# Reading a Nanobody Against a BON Domain, One Substitution at a Time

An arginine stands out on a strand of this target, a positive charge with a greasy neighbor on either side. The strand and a nearby helix, which carries an exposed histidine, make up much of the site studied here. A binder has to satisfy the charge and cover the grease.

The target is a BON domain-containing protein from Streptomyces, and the binder is a nanobody. Every structure and every verdict on binding below comes from computer modelling, not from an experiment.

Target sequence: MNPSDPPIPPGAEGHAEYRIAHLHQRLVDEGAADLGLRVEDRGGTVIISGSVPTAESRQTVLRVAAEVLAGLDRQVDVTVAELTAPDRAERLL

Starting nanobody: QVQLQESGGGLVQAGGSLRVSCAASGRPVSDYDVAWFRQAPGKEREFLAAMLSVGVPLYGDSVRGRFTISRDYAKNSVDLQLDGLRPEDTAVYYCAAAKESWLGFPESNFDYWGQGTQVTVSS

Structure prediction before any mutation:
């Protein structure tokens, strides 16, 4: 989403880099921007890993990733960090 | 590796505009996800906007529609245009760069930080 930049090159919308940026925007839009997840493009496979504070956040990440990254090779290894503690959301978003 | 330096802060009246700049040295700024944060006295650091390495801007809810992030390749900088400024925008503005791509913008995702530039908005 680069309103001041040139248009996305033809065919680039399907490239992992732009799909990952779209995923990022979707997560920000759905209020899940305060996540400590890493994302990598390794040899054509998108790898998302890390922990989120709640099962609800994990489900949001999984759902949005499945929608936005459909058709790409991906590994989504997201765990819930608060297995034994009260819920505690990241303060900084 | 990369060093960041903010500039462009200052004193401005409410309704005014400023442009703050995050100049990078050591590496091209386009190698990083670069974000702007701010911190007012007594408050936690707040995410404002980010320019992803692929050139996609993202905005926090509090500033969407008022602030615009852009990348200047000639100056190797990520700039934040601050429009419609209000007294509550008074803060130190920081830029930060992440070595890895992250989903989300908590402070802990960022490896390199500038020293900050003060923005003060008077009534």

The arginine is R38, between L37 and V39; the histidine is H24. Binder residues are numbered sequentially along the chain. At the outset, the model cannot settle on how the nanobody docks. Each variant below changes one residue of the parent sequence, meaning the best design so far.

## S101K

Position 101 lies in CDR3, the nanobody's longest loop. Is swapping its small serine for a long, charged lysine a good idea or a bad idea for binding?

A good idea: predicted affinity rises, and K101 joins the parent sequence. The starting design offers no reliable contacts for comparison, but in the new model K101 forms a backbone-to-backbone hydrogen bond with the target's V39. Since that bond doesn't involve the side chain, it doesn't explain why lysine in particular helps.

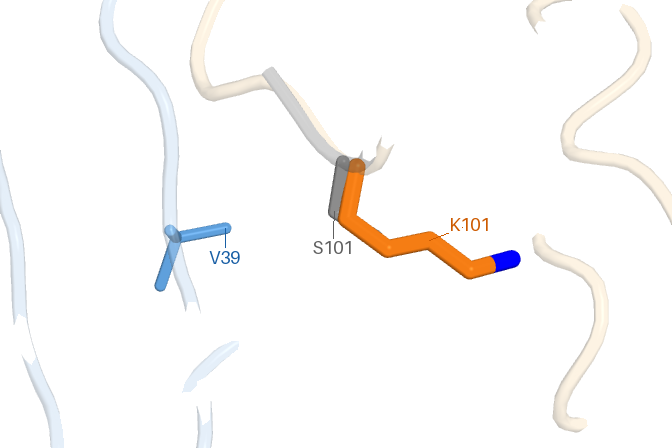
S101K in the binder, with the old side chain in gray, the new one in orange and target residue V39 in blue. Throughout, dashed lines are the polar contacts of just the one model drawn; a bond that most other predictions lack is treated as absent in the text.

## L103V

Two positions along CDR3, which direction does affinity for the target move when leucine becomes valine?

Sharply downward, by prediction, so L103 stays. In the parent, L103 nestles against the target's L23, H24, L27, V39 and I48, and its backbone hydrogen-bonds with that of L37. With valine, the model no longer finds a dependable docking. Valine is just as greasy but shorter, so it probably fills this hydrophobic patch less well.

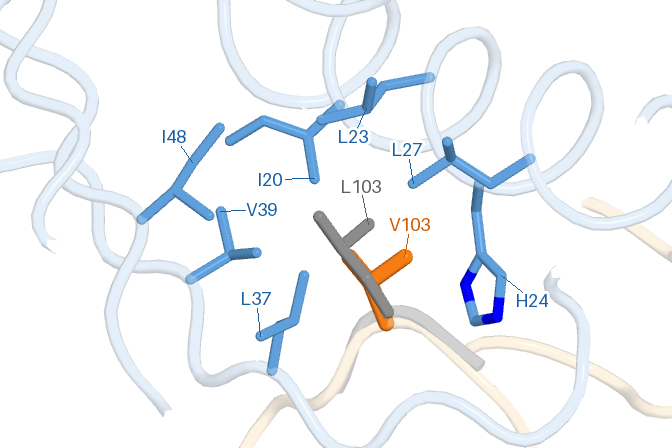
L103V in the binder, beside target residues L23, H24, L27, L37, V39 and I48.

## L58Y

L58 belongs to CDR2. Will a tyrosine here let the binder engage the target more strongly?

No, the model expects much weaker binding, and the leucine is kept. L58 rests against H24 and Q25 on the target helix; with Y58, the docking becomes unreliable. Tyrosine is larger and carries a polar hydroxyl, so it may simply not fit where leucine does.

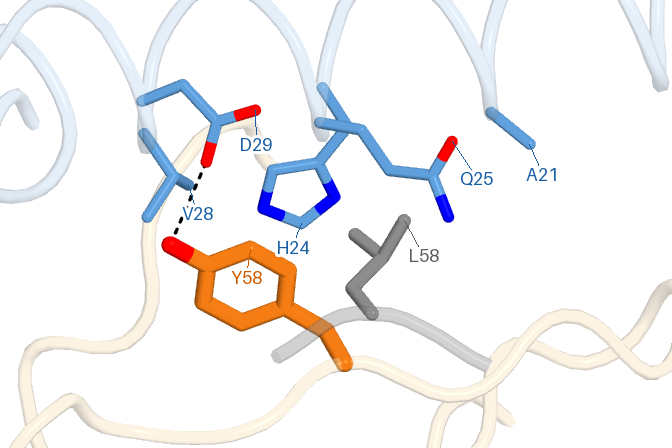
L58Y in the binder, near target residues H24 and Q25.

## K101F

Back at position 101, is binding gained or reduced when the lysine gives way to phenylalanine?

Reduced, and by a wide margin in the predictions; K101 remains. The parent's backbone bond to V39 disappears along with any trustworthy docking. Phenylalanine trades a flexible, charged chain for a bulky, greasy ring, but the contacts don't show why that should cost so much.

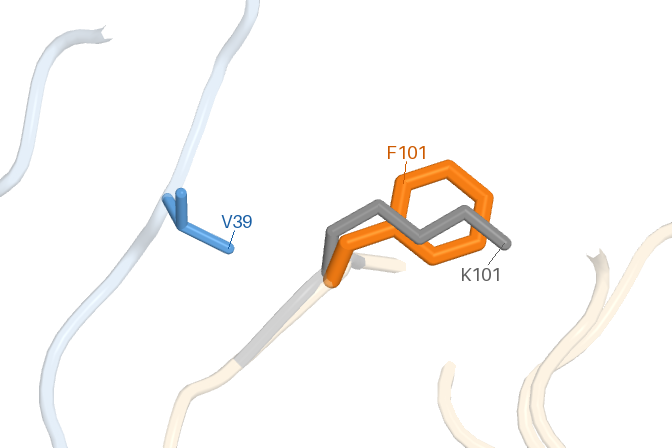
K101F in the binder, facing target residue V39.

## E100H

Next door, E100 is a negative residue near the positive R38. With histidine there instead, how does the binder compare with the parent sequence?

It is predicted to bind better, and H100 is carried forward. The parent's E100 makes a salt bridge with R38. H100 gives that up but hydrogen-bonds to R38 and lies against it, while neighboring K101 now also leans on V39. A plausible reading is that histidine keeps a polar link to the arginine and adds the contact surface of its ring.

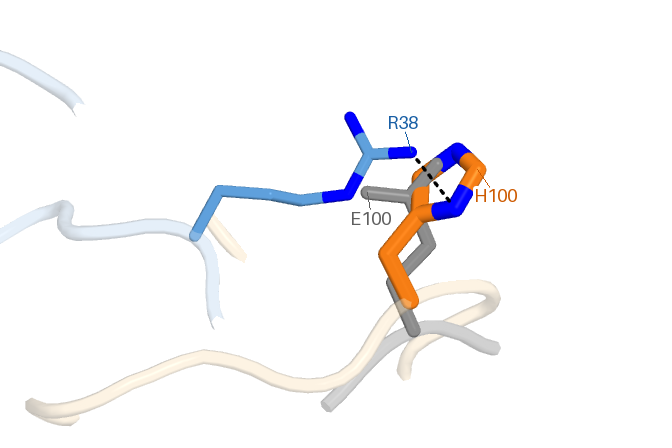
E100H in the binder, opposite target residue R38.

## H100G

What if position 100 has no side chain at all: is glycine a good idea or a bad one?

A bad idea; predicted binding drops, and H100 stays. The parent's histidine both hydrogen-bonds to R38 and rests on it, whereas G100 only grazes the arginine. The likely reason is plain: glycine has no side chain with which to do either job.

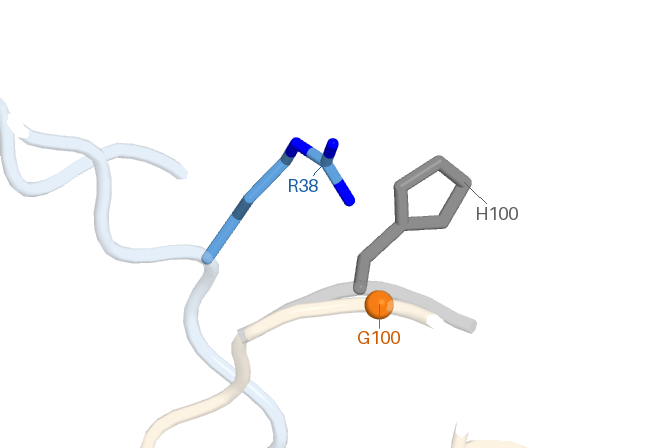
H100G in the binder, at target residue R38.

## V54A

V54 sits in CDR2. Which way does affinity go when it is trimmed to alanine?

Downward in the model, so the valine is retained. V54 touches both E17 and Y18 on the target helix, and A54 keeps only the contact with E17. Alanine is smaller, which probably explains why it no longer reaches the tyrosine.

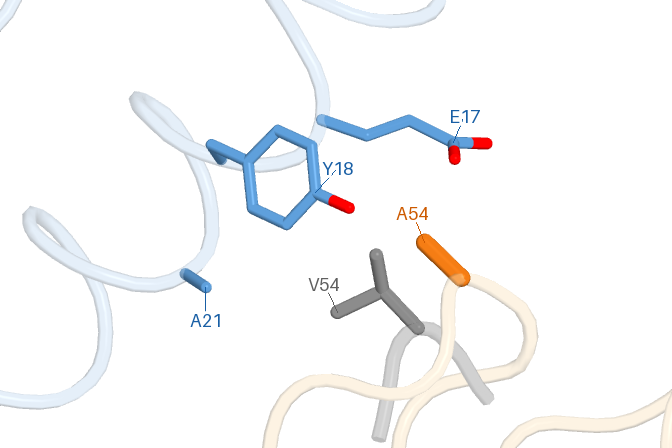
V54A in the binder, near target residues E17 and Y18.

## G104L

G104 follows L103 in CDR3. Will a leucine at this spot strengthen the binder's hold on the target?

No, the prediction is for far weaker binding, and G104 is kept. The parent's glycine makes a hydrogen bond to H24 through its backbone. With L104, the model loses its grip on the docking altogether. Leucine brings bulk where there was none, and this tight stretch may have no room for it.

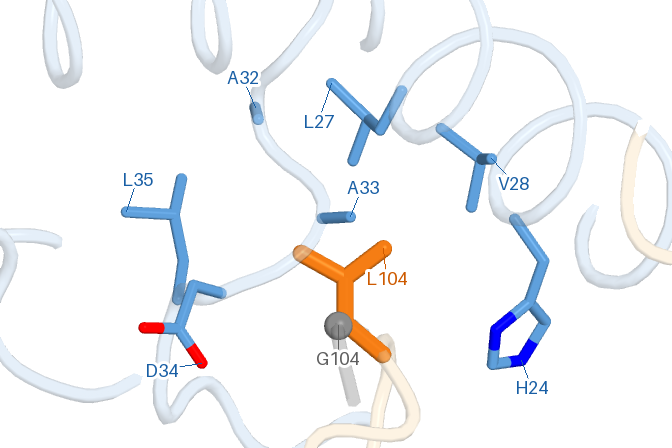
G104L in the binder, around target residues H24, L27 and V28.

## L52A

In CDR2 again, is binding gained or reduced when L52 is cut back to alanine?

Reduced, according to the model, and L52 stays in the parent. There it lies snugly against the target's A21; A52 makes only glancing contact. The shorter side chain likely buries less greasy surface.

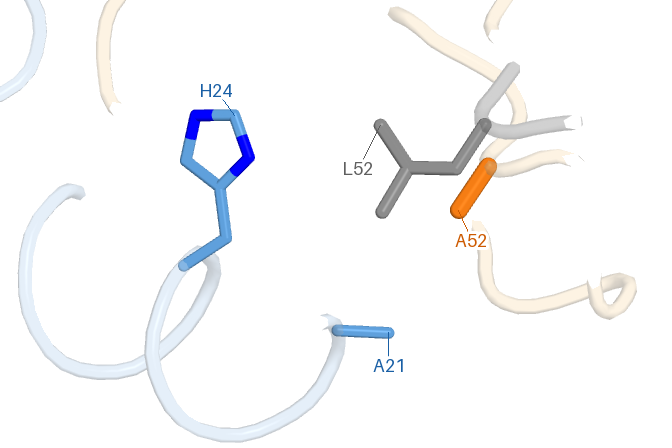
L52A in the binder, beside target residue A21.

## G104P

Position 104 gets another substitution, this time to rigid proline. How does this variant measure up against the parent sequence?

It is predicted to bind much worse, and the glycine holds its place. The backbone hydrogen bond to H24 is gone, and so is a dependable docking. Proline adds bulk and stiffens the chain, either of which could upset a spot occupied by small, flexible glycine.

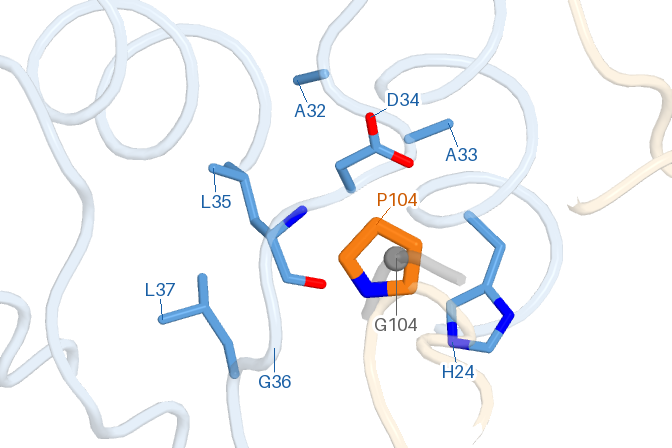
G104P in the binder, near target residues H24, D34 and L35.

## H100R

Is arginine at position 100, facing the target's own arginine, a good idea or a bad idea?

A bad idea, with a predicted loss of binding, so H100 is kept. R100 still lies against R38, but the parent's hydrogen bond is replaced by two positive charges close together. Their repulsion is the probable cost.

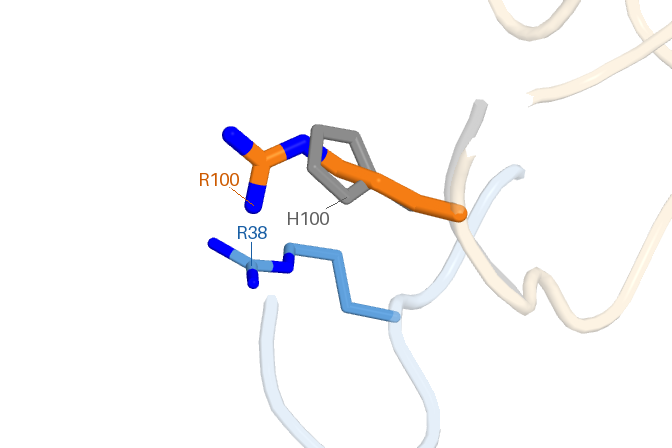
H100R in the binder, facing target residue R38.

## L103V, now beside H100

The leucine-to-valine swap returns, in a parent that now carries H100. Which direction does affinity move this time?

Steeply downward once more, by prediction, and L103 stays. The parent's leucine has the same greasy neighbors as before, L23, H24, L27, V39 and I48, plus the backbone bond with L37. Valine again leaves the model without a settled docking, consistent with the shorter chain filling the patch poorly.

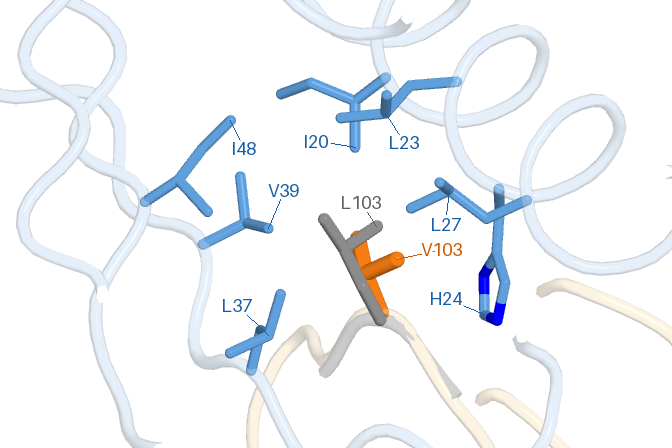
L103V in the H100-containing binder, with target residues L23, H24, L27, L37, V39 and I48.

## L58Y, now beside H100

Tyrosine also gets another hearing at position 58. Does the updated parent let it engage the target more strongly?

No, far less strongly in the model, so L58 remains. Its contacts with H24 and Q25 give way to an unreliable docking, just as they did earlier. The size and polarity of tyrosine still look like a poor match.

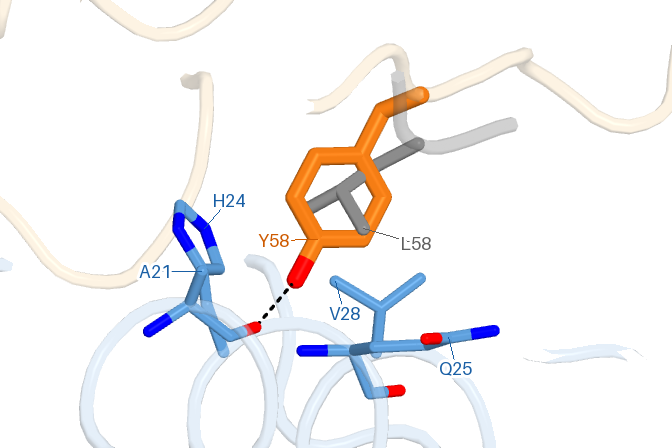
L58Y in the H100-containing binder, near target residues H24 and Q25.

## P106F

P106 lies further along CDR3, over a target loop. Is binding gained or reduced with phenylalanine here?

Gained, the model predicts, and F106 enters the parent sequence. The proline touches D34 and L35; the phenylalanine keeps both and extends to G36. Its larger ring probably covers more of the loop.

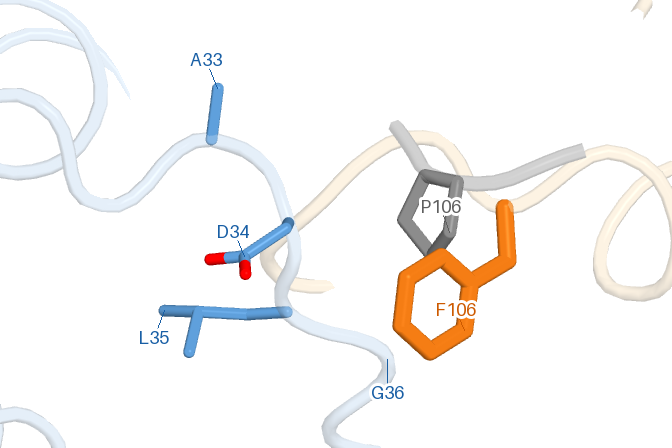
P106F in the binder, over target residues D34, L35 and G36.

## F105L

How does the binder fare against its parent when the neighboring F105 becomes leucine?

It is predicted to bind much worse, and F105 stays. Yet the contacts look no poorer: both residues rest on H24, and L105 even adds a backbone-to-backbone hydrogen bond with A33. Losing an aromatic ring beside the histidine may matter, but the listed contacts don't account for so large a drop.

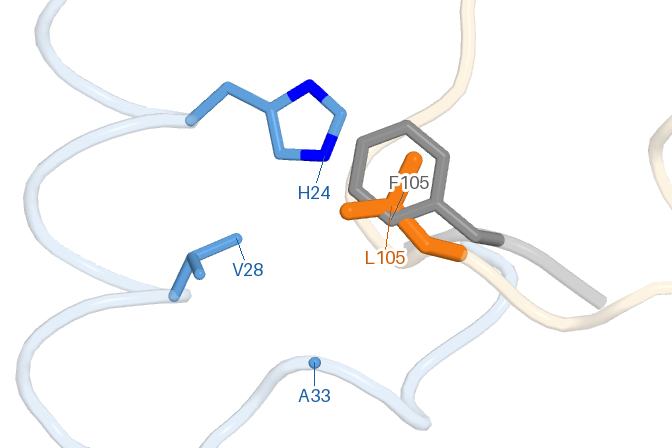
F105L in the binder, near target residues H24 and A33.

## F110Y

F110 is near the end of CDR3. Is adding a hydroxyl, by changing it to tyrosine, a good or bad idea?

A good idea, on the model's reckoning: affinity improves, and Y110 is adopted. Neither residue holds a steady contact with the target, and a salt bridge between the binder's R64 and the target's D29 is actually lost. The contacts leave this gain unexplained.

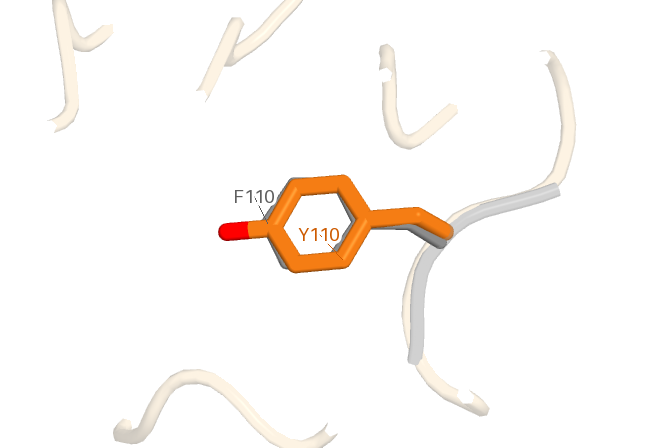
F110Y in the binder, with no target residue close enough to be drawn.

## W102F

W102 is the large aromatic between K101 and L103. Which way does affinity shift with the smaller phenylalanine?

Strongly downward, by prediction, so the tryptophan is kept. W102 covers G36, L37 and R38, and its backbone hydrogen-bonds to H24. F102 makes only light contact with the strand and H24, while neighboring L103 loses its touch on L27 and its backbone bond with G36. The smaller ring probably covers too little surface.

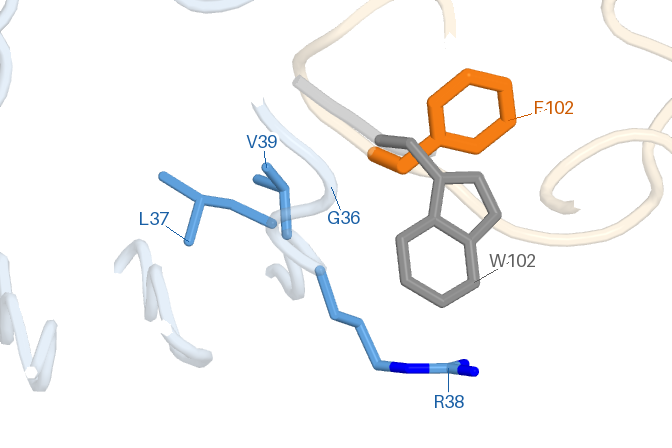
W102F in the binder, along target residues G36, L37, R38 and V39.

## The design that comes out ahead

The best design overall is the parent that carries S101K, E100H, P106F and F110Y. It is predicted to bind far better than the starting nanobody, and its modelled docking is now a confident one.

Final nanobody: QVQLQESGGGLVQAGGSLRVSCAASGRPVSDYDVAWFRQAPGKEREFLAAMLSVGVPLYGDSVRGRFTISRDYAKNSVDLQLDGLRPEDTAVYYCAAAKHKWLGFFESNYDYWGQGTQVTVSS

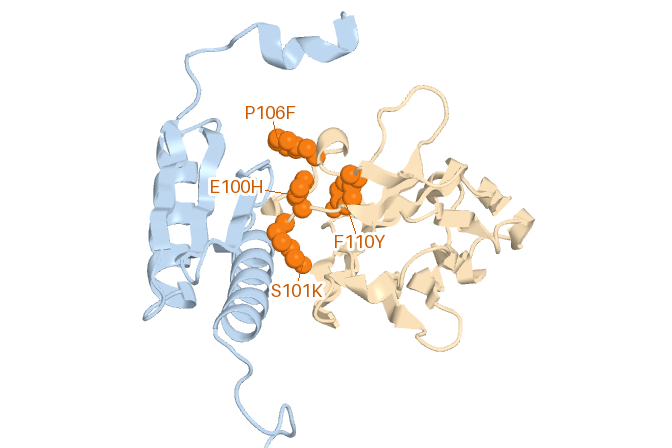
The whole final complex, with the target in pale blue, the binder in pale orange and the side chains that differ from the start as orange spheres.

## What this target wants from a binder

The predictions favor a CDR3 that does most of the work, from position 100 to 106, with CDR2 bracing the helix.

Against R38, they favor histidine at 100, ahead of glutamate, glycine and arginine: a polar side chain with some surface, and no second positive charge. At 101 they favor lysine over serine or phenylalanine, though its backbone bond to V39 doesn't say why. W102 should stay large and aromatic, and L103 should stay leucine, since even valine falls well short among the greasy residues of helix and strand. Position 104 is best left as glycine; both bulkier replacements tried there fare badly.

F105 is worth keeping, for reasons only partly visible, while a broad aromatic at 106 suits the D34 to G36 loop. Tyrosine at 110 helps in the model without touching the target, so it is a result to note rather than a rule to extend.

In CDR2, the predictions favor greasy side chains of the right size: leucine at 52 and 58, valine at 54. Trimming 52 or 54 to alanine costs contact with the helix, and tyrosine at 58 upsets the docking. Overall, what to avoid is lost greasy surface, added bulk at the glycine, and positive charge set against R38.